A two-helix minibinder for a Thermotogota methyltransferase

A tyrosine sits between a proline and a glycine in a lysine-flanked surface loop of the target, methylated-DNA--protein-cysteine methyltransferase from Thermotogota. A 74-residue minibinder lays two helices over this patch and a loop alongside it. All structures here are models, so every effect on binding is a prediction rather than a measurement.

Target sequence: MDCGFVSTKIGFVSVYVERGAVTRIEFAKKCEGKVSSEILKQLEQYFEGKRKTLDFPVRFSGTEFQKKVWNELRKIPYGKTVSYGELARKLNTSPRAIGQALKANPLPVYFPCHRVVAKGSIGGFSGGLEWKKMLLELERCNL

Starting binder: QQQEEDEDEDIYYPSPAQRIYFRLQRIVYRIIENFKKRNGDPEETRRLYDYLMRQLYAFMDRLEREEERRRRQQ

Predicted structure:
């Protein structure tokens, strides 16, 4: 299996690749394998605060609605956030439906679901709130 | 089953409007870096960033609506 990992100040992030494209990103996991140096370089640079965009090839599946939500996430700029309500209004759906689609995101960071927060609070995160806080702080400090 | 269109299964393929948007985002990041080097005021840098990204977001909405309109006129 083609997989790799990068180190961050709070743990490992693993990346899984099929036929040259990333299919999954997971927090707090280490996978020792072989992955292109370009994919690892981009992730390392992001977690070092030196890169704001990820443009490696990806493969993923999901419902039409899930893909619509995930694609909309990529429009949220580095270091900024939107609320579940704002995103729900944009996509003509409910904040609950947004939350469910974000939980299903196979490629966090690439599809930056951490940039969606509740009004007045950080909200949830399938990787755990520690990781969401770290991602938000990283982006705030390195804008 | 075996003859499904391959874009959703093989490689993520951003729309033409999204590709333009991402290129313009990178330009904004460069503008902000240059502004920081010349001015150094964090608050003004943040205001400029917010302004530029707001304009870019509005532009993207117009592009996406135009792409949808063209598709429906097939």
């Amino acid at each position: 299996m083609d997989c790799g990992f990068v180190s961050t100040k709070i743990g490992f992030v693993s990346v899984y690749v099929e036929r040259g494209a990333v299919t999954r990103i997971e927090f707090a996991k280490k996978c020792e394998g072989k992955v292109s140096s370009e994919i690892l370089k981009q992730l390392e640079q992001y977690f070092e605060g030196k890169r704001k965009t990820l443009d490696f090839p990806v493969r993923f599946s999901g419902t039409e609605f899930q893909k619509k939500v995930w694609n909309e996430l990529r429009k949220i700029p580095y270091g900024k956030t939107v609320s579940y309500g704002e995103l729900a209004r944009k996509l003509n759906t409910s904040p609950r439906a947004i939350g469910q689609a974000l939980k299903a995101n196979p490629l966090p960071v690439y599809f930056p679901c951490h940039r969606v927060v509740a009004k007045g609070s950080i909200g949830g995160f399938s990787g755990g709130l520690e990781w969401k806080k770290m991602l938000l702080e990283l982006e705030r400090c390195n804008l | 089953q075996q003859q499904e269109e391959d874009e959703d299964e093989d490689i993520y393929y951003p729309s033409p409007a999204q590709r333009i948007y991402f290129r313009l985002q990178r330009i904004v990041y460069r503008i902000i870096e240059n502004f920081k080097k010349r001015n150094g005021d964090p608050e003004e840098t943040r205001r400029l960033y917010d302004y530029l990204m707001r304009q870019l977001y509005a532009f993207m909405d117009r592009l996406e609506r135009e792409e949808e309109r063209r598709r429906r006129q097939q």

Replacements are always in the binder. Each mutant is made from, and compared with, the best design so far, initially the starting binder.

What happens with Y29W+Y49M? Y29 in the first helix and Y49 in the second both hydrogen-bond to the backbone of target Y78. Y29 also rests against target K52, T53 and Y78, and Y49 against target K80 and L143. Predicted binding is far weaker, and no reliable placement emerges. Neither new side chain has a hydroxyl, which may be part of the cost.

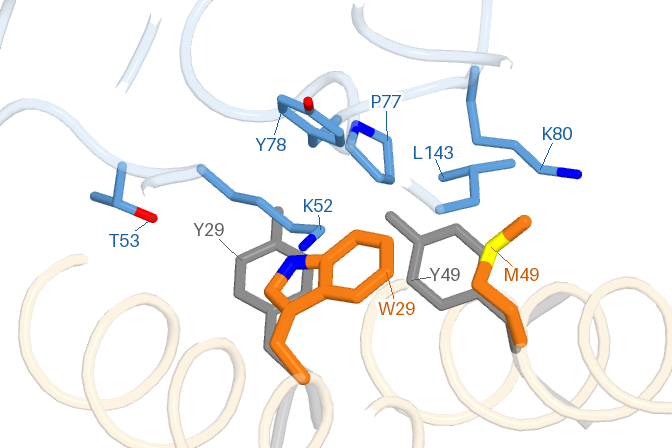
Y29W+Y49M near target K52, Y78, K80 and L143, with old side chains gray, new ones orange and target residues blue. Throughout, dashed lines are the polar contacts of just the one model drawn; a bond that most other predictions lack is treated as absent in the text.

How does Y29R+M60E fare? Y29 lies against the target's tyrosine loop, while M60 in the second helix has no steady contact. The mutant scores far below the start and cannot be placed with confidence. Arginine may be a poor substitute for a ring beside positively charged target K52.

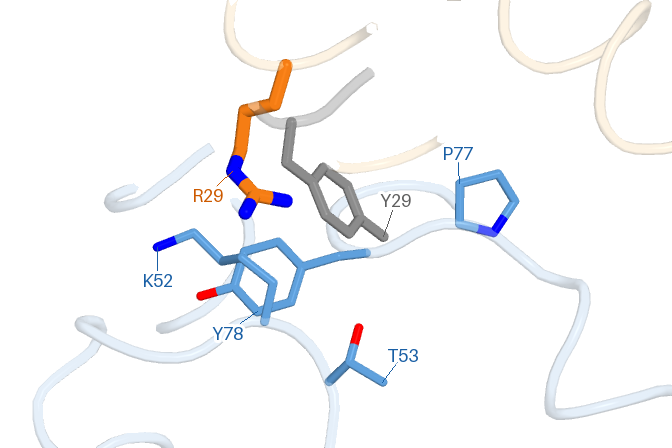
Y29R near target K52, T53, P77 and Y78.

What comes of Y21W+K36Q+R46K+D50N? In the first helix, Y21 leans on target K75 and bonds to its backbone, and K36 bonds to the backbone of target L143. In the second, R46 touches target L143 and D50 forms a salt bridge with target K80. This is a far poorer predicted binder, with an uncertain pose. Several polar links are altered together, so none can be singled out.

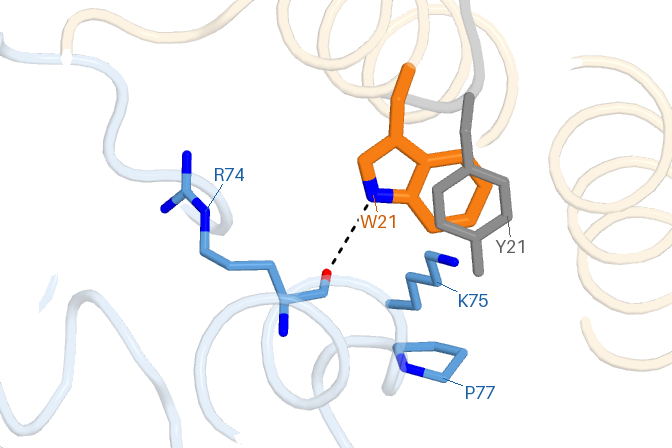
Y21W near target R74, K75 and P77.

And D8W+Y21F+F22M+Y49F? Loop residue D8 grazes target F60 and K67, first-helix F22 rests on target R74, and both tyrosines bond to target backbone. Predicted binding is much weaker, with no dependable pose. Phenylalanine keeps each tyrosine's ring but lacks its hydroxyl, so lost hydrogen bonds are a plausible cause.

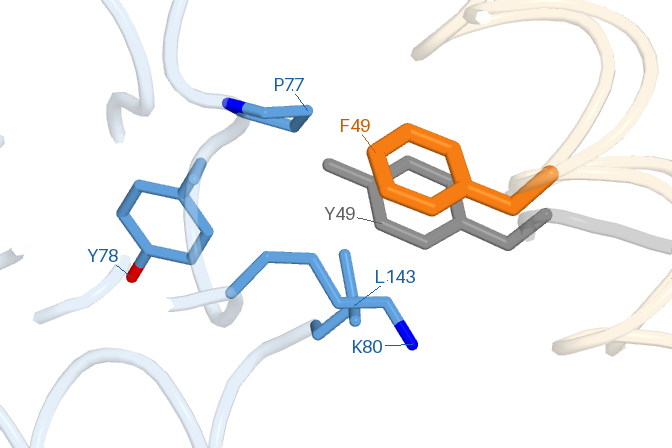
Y49F near target P77, Y78, K80 and L143.

What does I11S+Y21S+F22W+Y49L do? Loop residue I11 lies against target R59, while Y21, F22 and Y49 meet target K75, R74 and the Y78 loop, respectively. The mutant is expected to be a far weaker binder, and its position is unresolved. Serine and leucine probably cannot supply the tyrosines' combination of reach and hydrogen bonding.

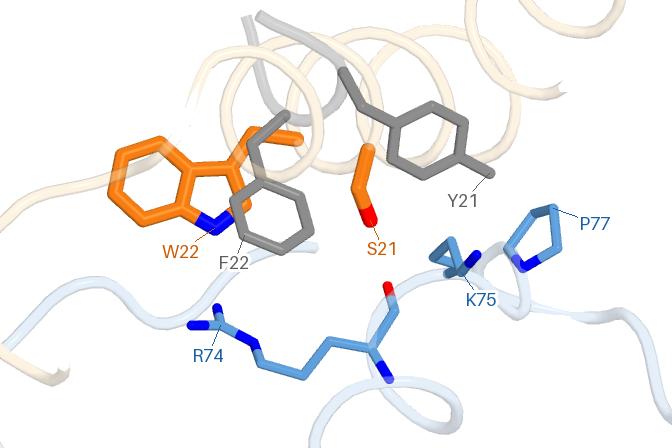
F22W+Y21S laid onto the earlier design's pose, near target R74, K75 and P77.

Where does Q18L+Y49T lead? Q18 in the first helix brushes target N71, and Y49 spans target Y78, K80 and L143. The pair is expected to hurt binding greatly. L18 only skims target K75, and T49 keeps just target L143, although binder M53 gains contact with target K80. Threonine has a hydroxyl but seems too short to reach the backbone of target Y78.

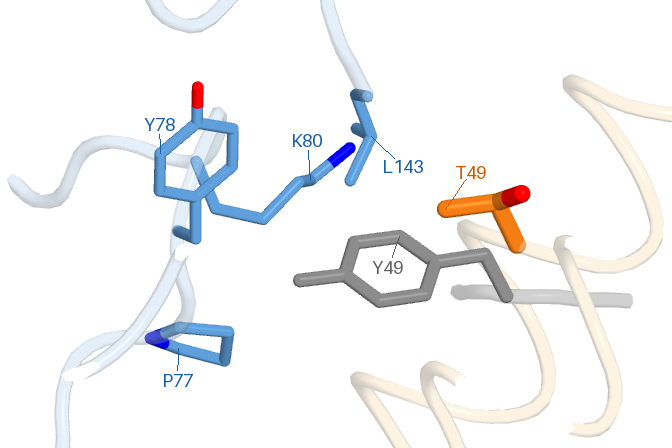
Y49T near target P77, Y78, K80 and L143.

What about E9K+Q25W? Loop residue E9 lightly touches target R59, and first-helix Q25 grazes target R74, K75 and P77. Predicted binding is weaker. K9 has no steady partner, W25 presses on target K75, I76 and P77, and binder D10 gains a salt bridge to target K67. However, binder Y21 loses its hydrogen bond to target K75 and binder Y57 its packing there, suggesting that the large ring displaces its neighbors.

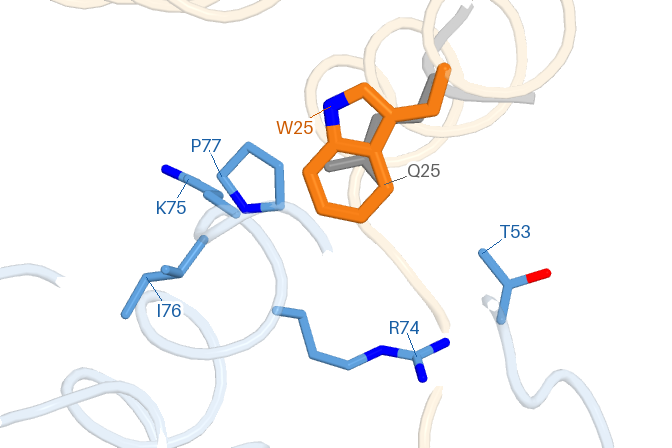
Q25W near target K75, I76 and P77.

How does Q18M+M53T compare? Q18 has only a glancing contact with target N71, and M53 in the second helix rests on target P77. The mutant scores above the start and becomes the best design so far. M18 now lies against target K75, while binder T53 keeps the proline contact. Flexible methionine may suit the hydrocarbon stretch of the lysine, though the two replacements are not tested apart.

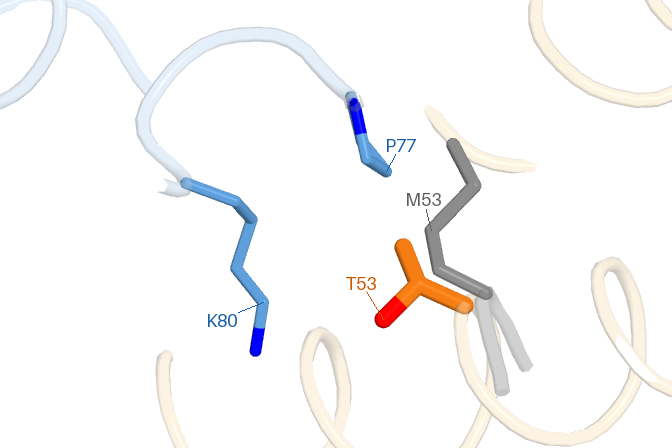
M53T near target P77 and K80.

What follows from Q25R+Y49E? Q25 now skims target T53 and P77, and Y49 still bonds to the backbone of target Y78. Predicted binding is far weaker, and the model finds no convincing placement. Glutamate could pair with target K80 but gives up the ring, while arginine brings positive charge toward an already basic patch.

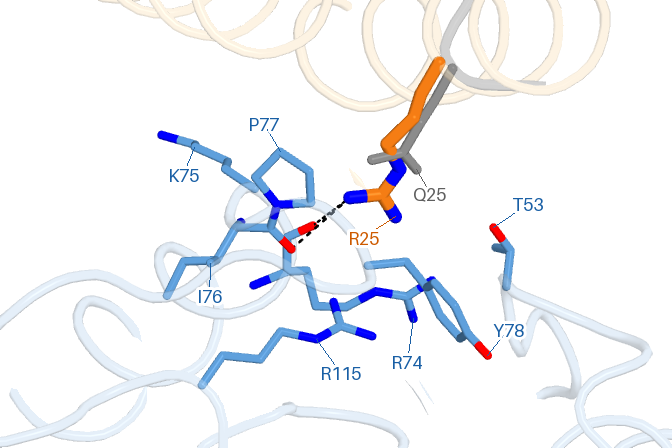
Q25R near target R74, K75, P77 and Y78.

What is the effect of D10G+F22E? Loop residue D10 shares a backbone hydrogen bond with target F60, and F22 rests on target R74. This is a better predicted binder, and both replacements are carried forward. G10 keeps the bond, which needs no side chain, and E22 forms a salt bridge with target R74. That charge pairing is a likely contributor, though glycine's flexibility may also count.

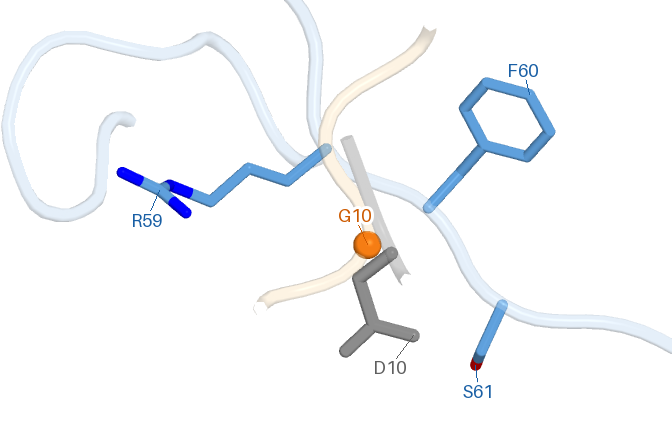
D10G near target R59, F60 and S61.

How does Y12L+Q25W+M60A+E64Y turn out? Loop residue Y12 pairs its backbone with target V58, packs against target V58, F60 and N71, and hydrogen-bonds to that asparagine. Q25 grazes target R74 through P77. In the second helix, M60 now touches target K75 and E64 forms a salt bridge with it. The mutant scores far below the best design so far.

L12 makes only faint contact, A60 has no steady partner, and W25 and Y64 rest on target P77 and K75, respectively. Binder R26 gains a salt bridge to target D55, but binder D61 loses its own to target K90. Loosening of the loop at position 12 may explain part of the drop.

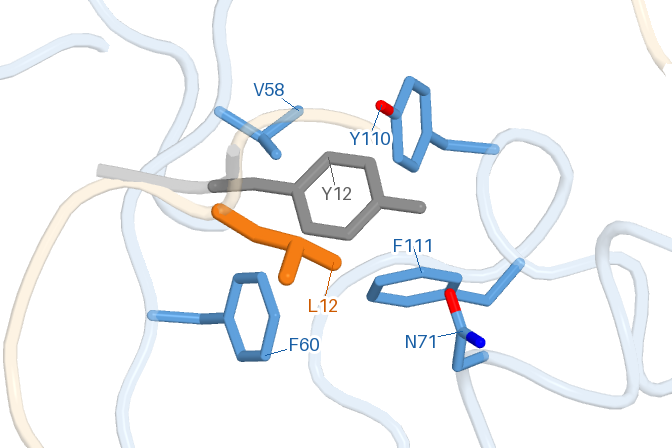
Y12L near target V58, F60 and N71.

What happens with Y29E+T53V? Y29 lies against target K52, T53 and Y78, and binder T53 against target P77. Predicted binding is much weaker. V53 keeps the proline contact. E29 touches target K52 and bonds to target T53 but lets go of target Y78, and binder M60 and D61 lose their contacts too. The missing ring and backbone bond seem the likelier cause.

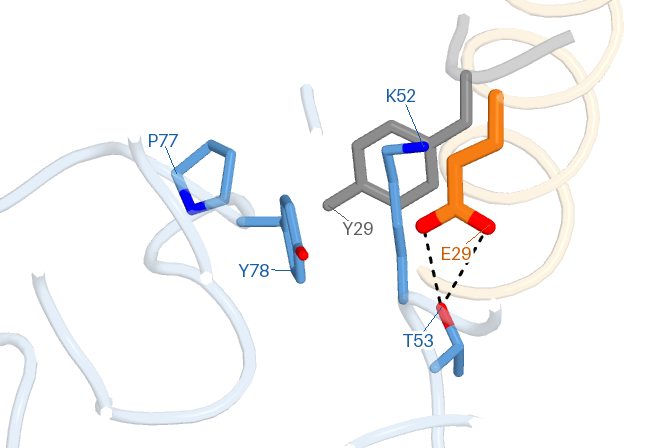
Y29E near target K52, T53 and Y78.

And Y29W+Y49Q? The two original tyrosines both hydrogen-bond to the backbone of target Y78. The mutant is expected to be a far weaker binder and has no trustworthy pose. Tryptophan and glutamine can each donate a hydrogen bond, but probably not with tyrosine's geometry.

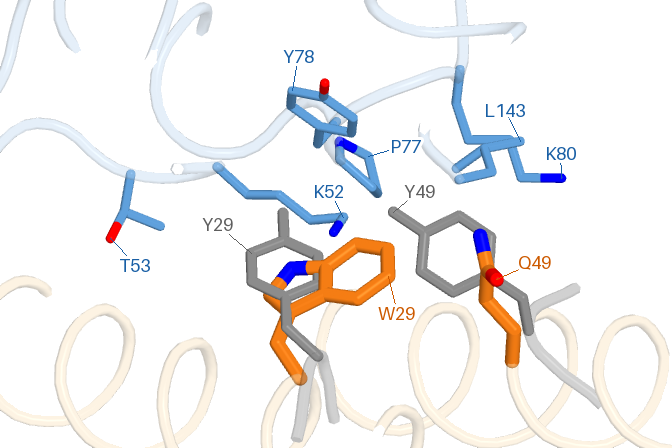
Y29W+Y49Q near target K52, Y78, K80 and L143.

What comes of E9Q+Y12H+Y21R+E64Q? E9 now forms a salt bridge with target R19, Y12 meets target V58, F60 and N71, and Y21 and E64 both engage target K75. Predicted binding is about the same, so the mutant is not adopted. Q9 makes a backbone hydrogen bond to target R59, and H12 keeps both of tyrosine's hydrogen bonds and most of its packing. R21 touches target K75 without the bond, while Q64 and binder T53, M60 and D61 lose contacts. Histidine appears a workable polar ring here, but the contacts do not explain why so many losses are tolerated.

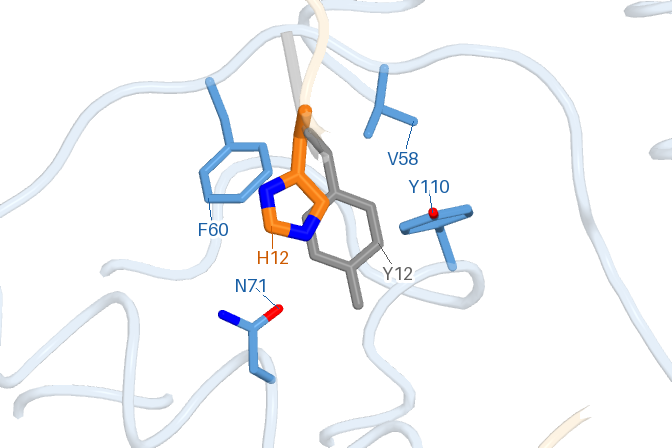
Y12H near target V58, F60 and N71.

How does Y29E+E64R fare? Y29 bonds to the backbone of target Y78, and E64 pairs with target K75 while sitting near target E72. The result is a far poorer predicted binder. E29 retains only target K52, and R64 faces the like charges of target K75 and K90. Repulsion may add to the cost of losing the ring.

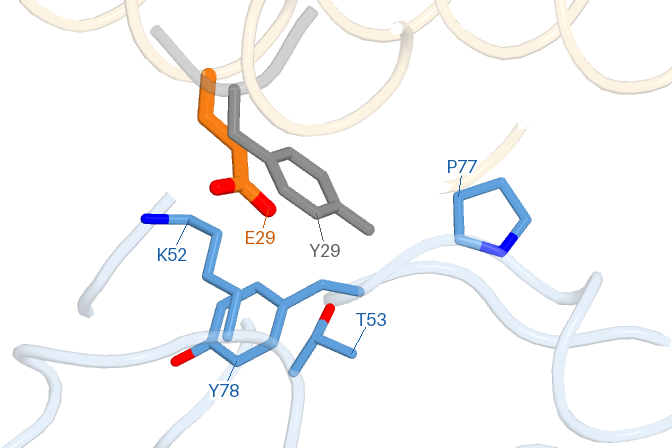
Y29E near target K52, T53, P77 and Y78.

What does Y21D+Y49W do? These tyrosines hydrogen-bond to the backbones of target K75 and Y78, respectively. The pair is expected to hurt binding. D21 still touches target K75, and W49 spreads over target P77, Y78, K80 and L143, but both hydrogen bonds vanish, as does binder D61's salt bridge. Broader packing apparently does not make up for them.

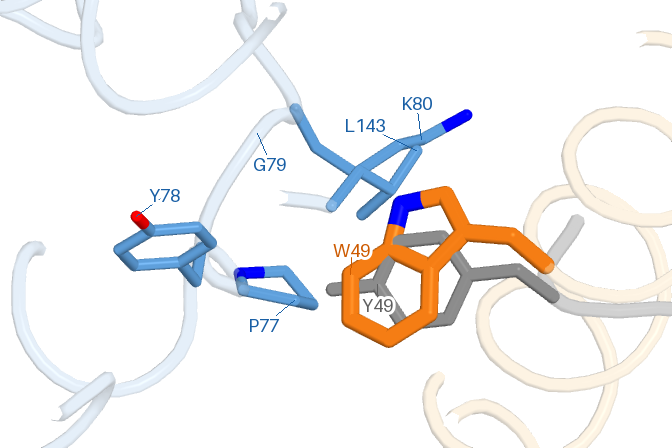
Y21D's partner replacement, Y49W, near target P77, Y78, K80 and L143.

What about R26E+Y49R? First-helix R26 brushes target T53, and Y49 contacts target Y78, K80 and L143. The mutant scores far below the best design so far. E26 bonds to target T53 but approaches negatively charged target D55. R49 keeps target K80 and L143 without the backbone bond, and binder E33 loses its salt bridge to target K52. The missing bonds and like charges probably outweigh the gain.

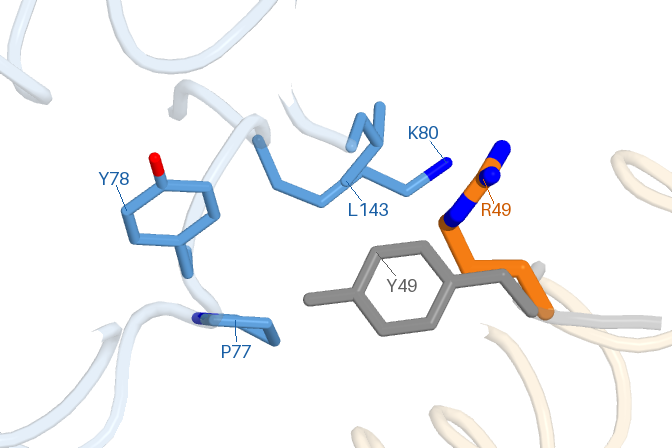
Y49R near target Y78, K80 and L143.

Where does E9G+I11V+Q25M+Y57Q lead? E9 pairs with target R19, I11 grazes target V58 and R59, Q25 skims target R74 through P77, and second-helix Y57 rests on target K75 and P77. Predicted binding is stronger, and all four replacements are kept. G9 makes a backbone hydrogen bond to target R59, V11 remains peripheral, and M25 settles on target P77. Q57 keeps the proline contact and bonds to the backbone of target K75, while binder T53 gains a bond to target K80. Snugger packing and added hydrogen bonds may together account for the gain.

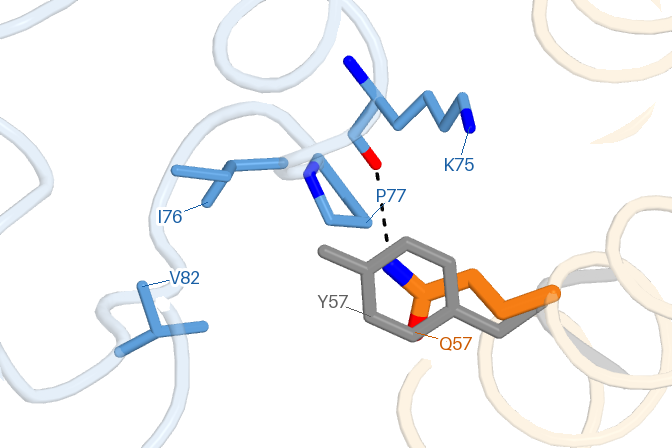
Y57Q near target K75, I76 and P77.

This mutant is the best overall, carrying E9G+D10G+I11V+Q18M+F22E+Q25M+M53T+Y57Q. It is a far better predicted binder than the start, with a confidently modeled interface.

Final binder: QQQEEDEDGGVYYPSPAMRIYERLMRIVYRIIENFKKRNGDPEETRRLYDYLTRQLQAFMDRLEREEERRRRQQ

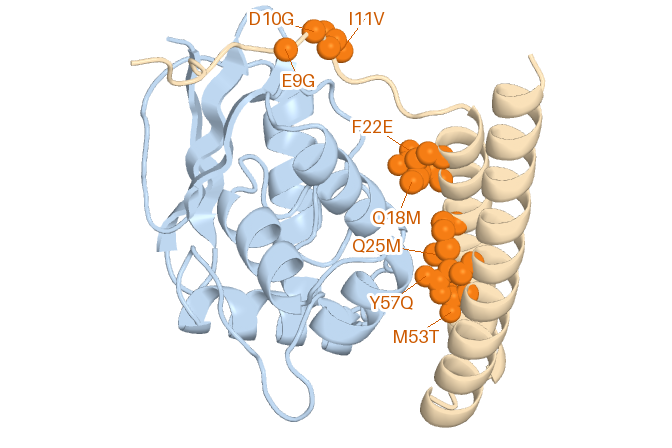
The final complex, with the target pale blue, the binder pale orange and side chains that differ from the start as orange spheres.

What does this target want from a binder? The predictions favor tyrosines at binder positions 29 and 49, packing around target Y78 and bonding to its backbone. Every mutant that replaces either scores lower, though always with another replacement present. Position 12 suits a polar ring, tyrosine or perhaps histidine, that can cover target V58 and F60 and bond to target N71. Binder Y21 and Q57 bond to the backbone of target K75, although one mutant tolerates arginine at 21.

Around these, the models favor methionines at 18, 25 and 60 against target R74, K75 and P77, threonine at 53, and loop glycines at 9 and 10. Acidic side chains at 22, 50, 61 and 64 meet target R74, K80, K90 and K75, respectively. The predictions argue against tryptophan at 25, leucine at 12, arginine at 64, and above all trading away the two tyrosines that hold the target's Y78 loop.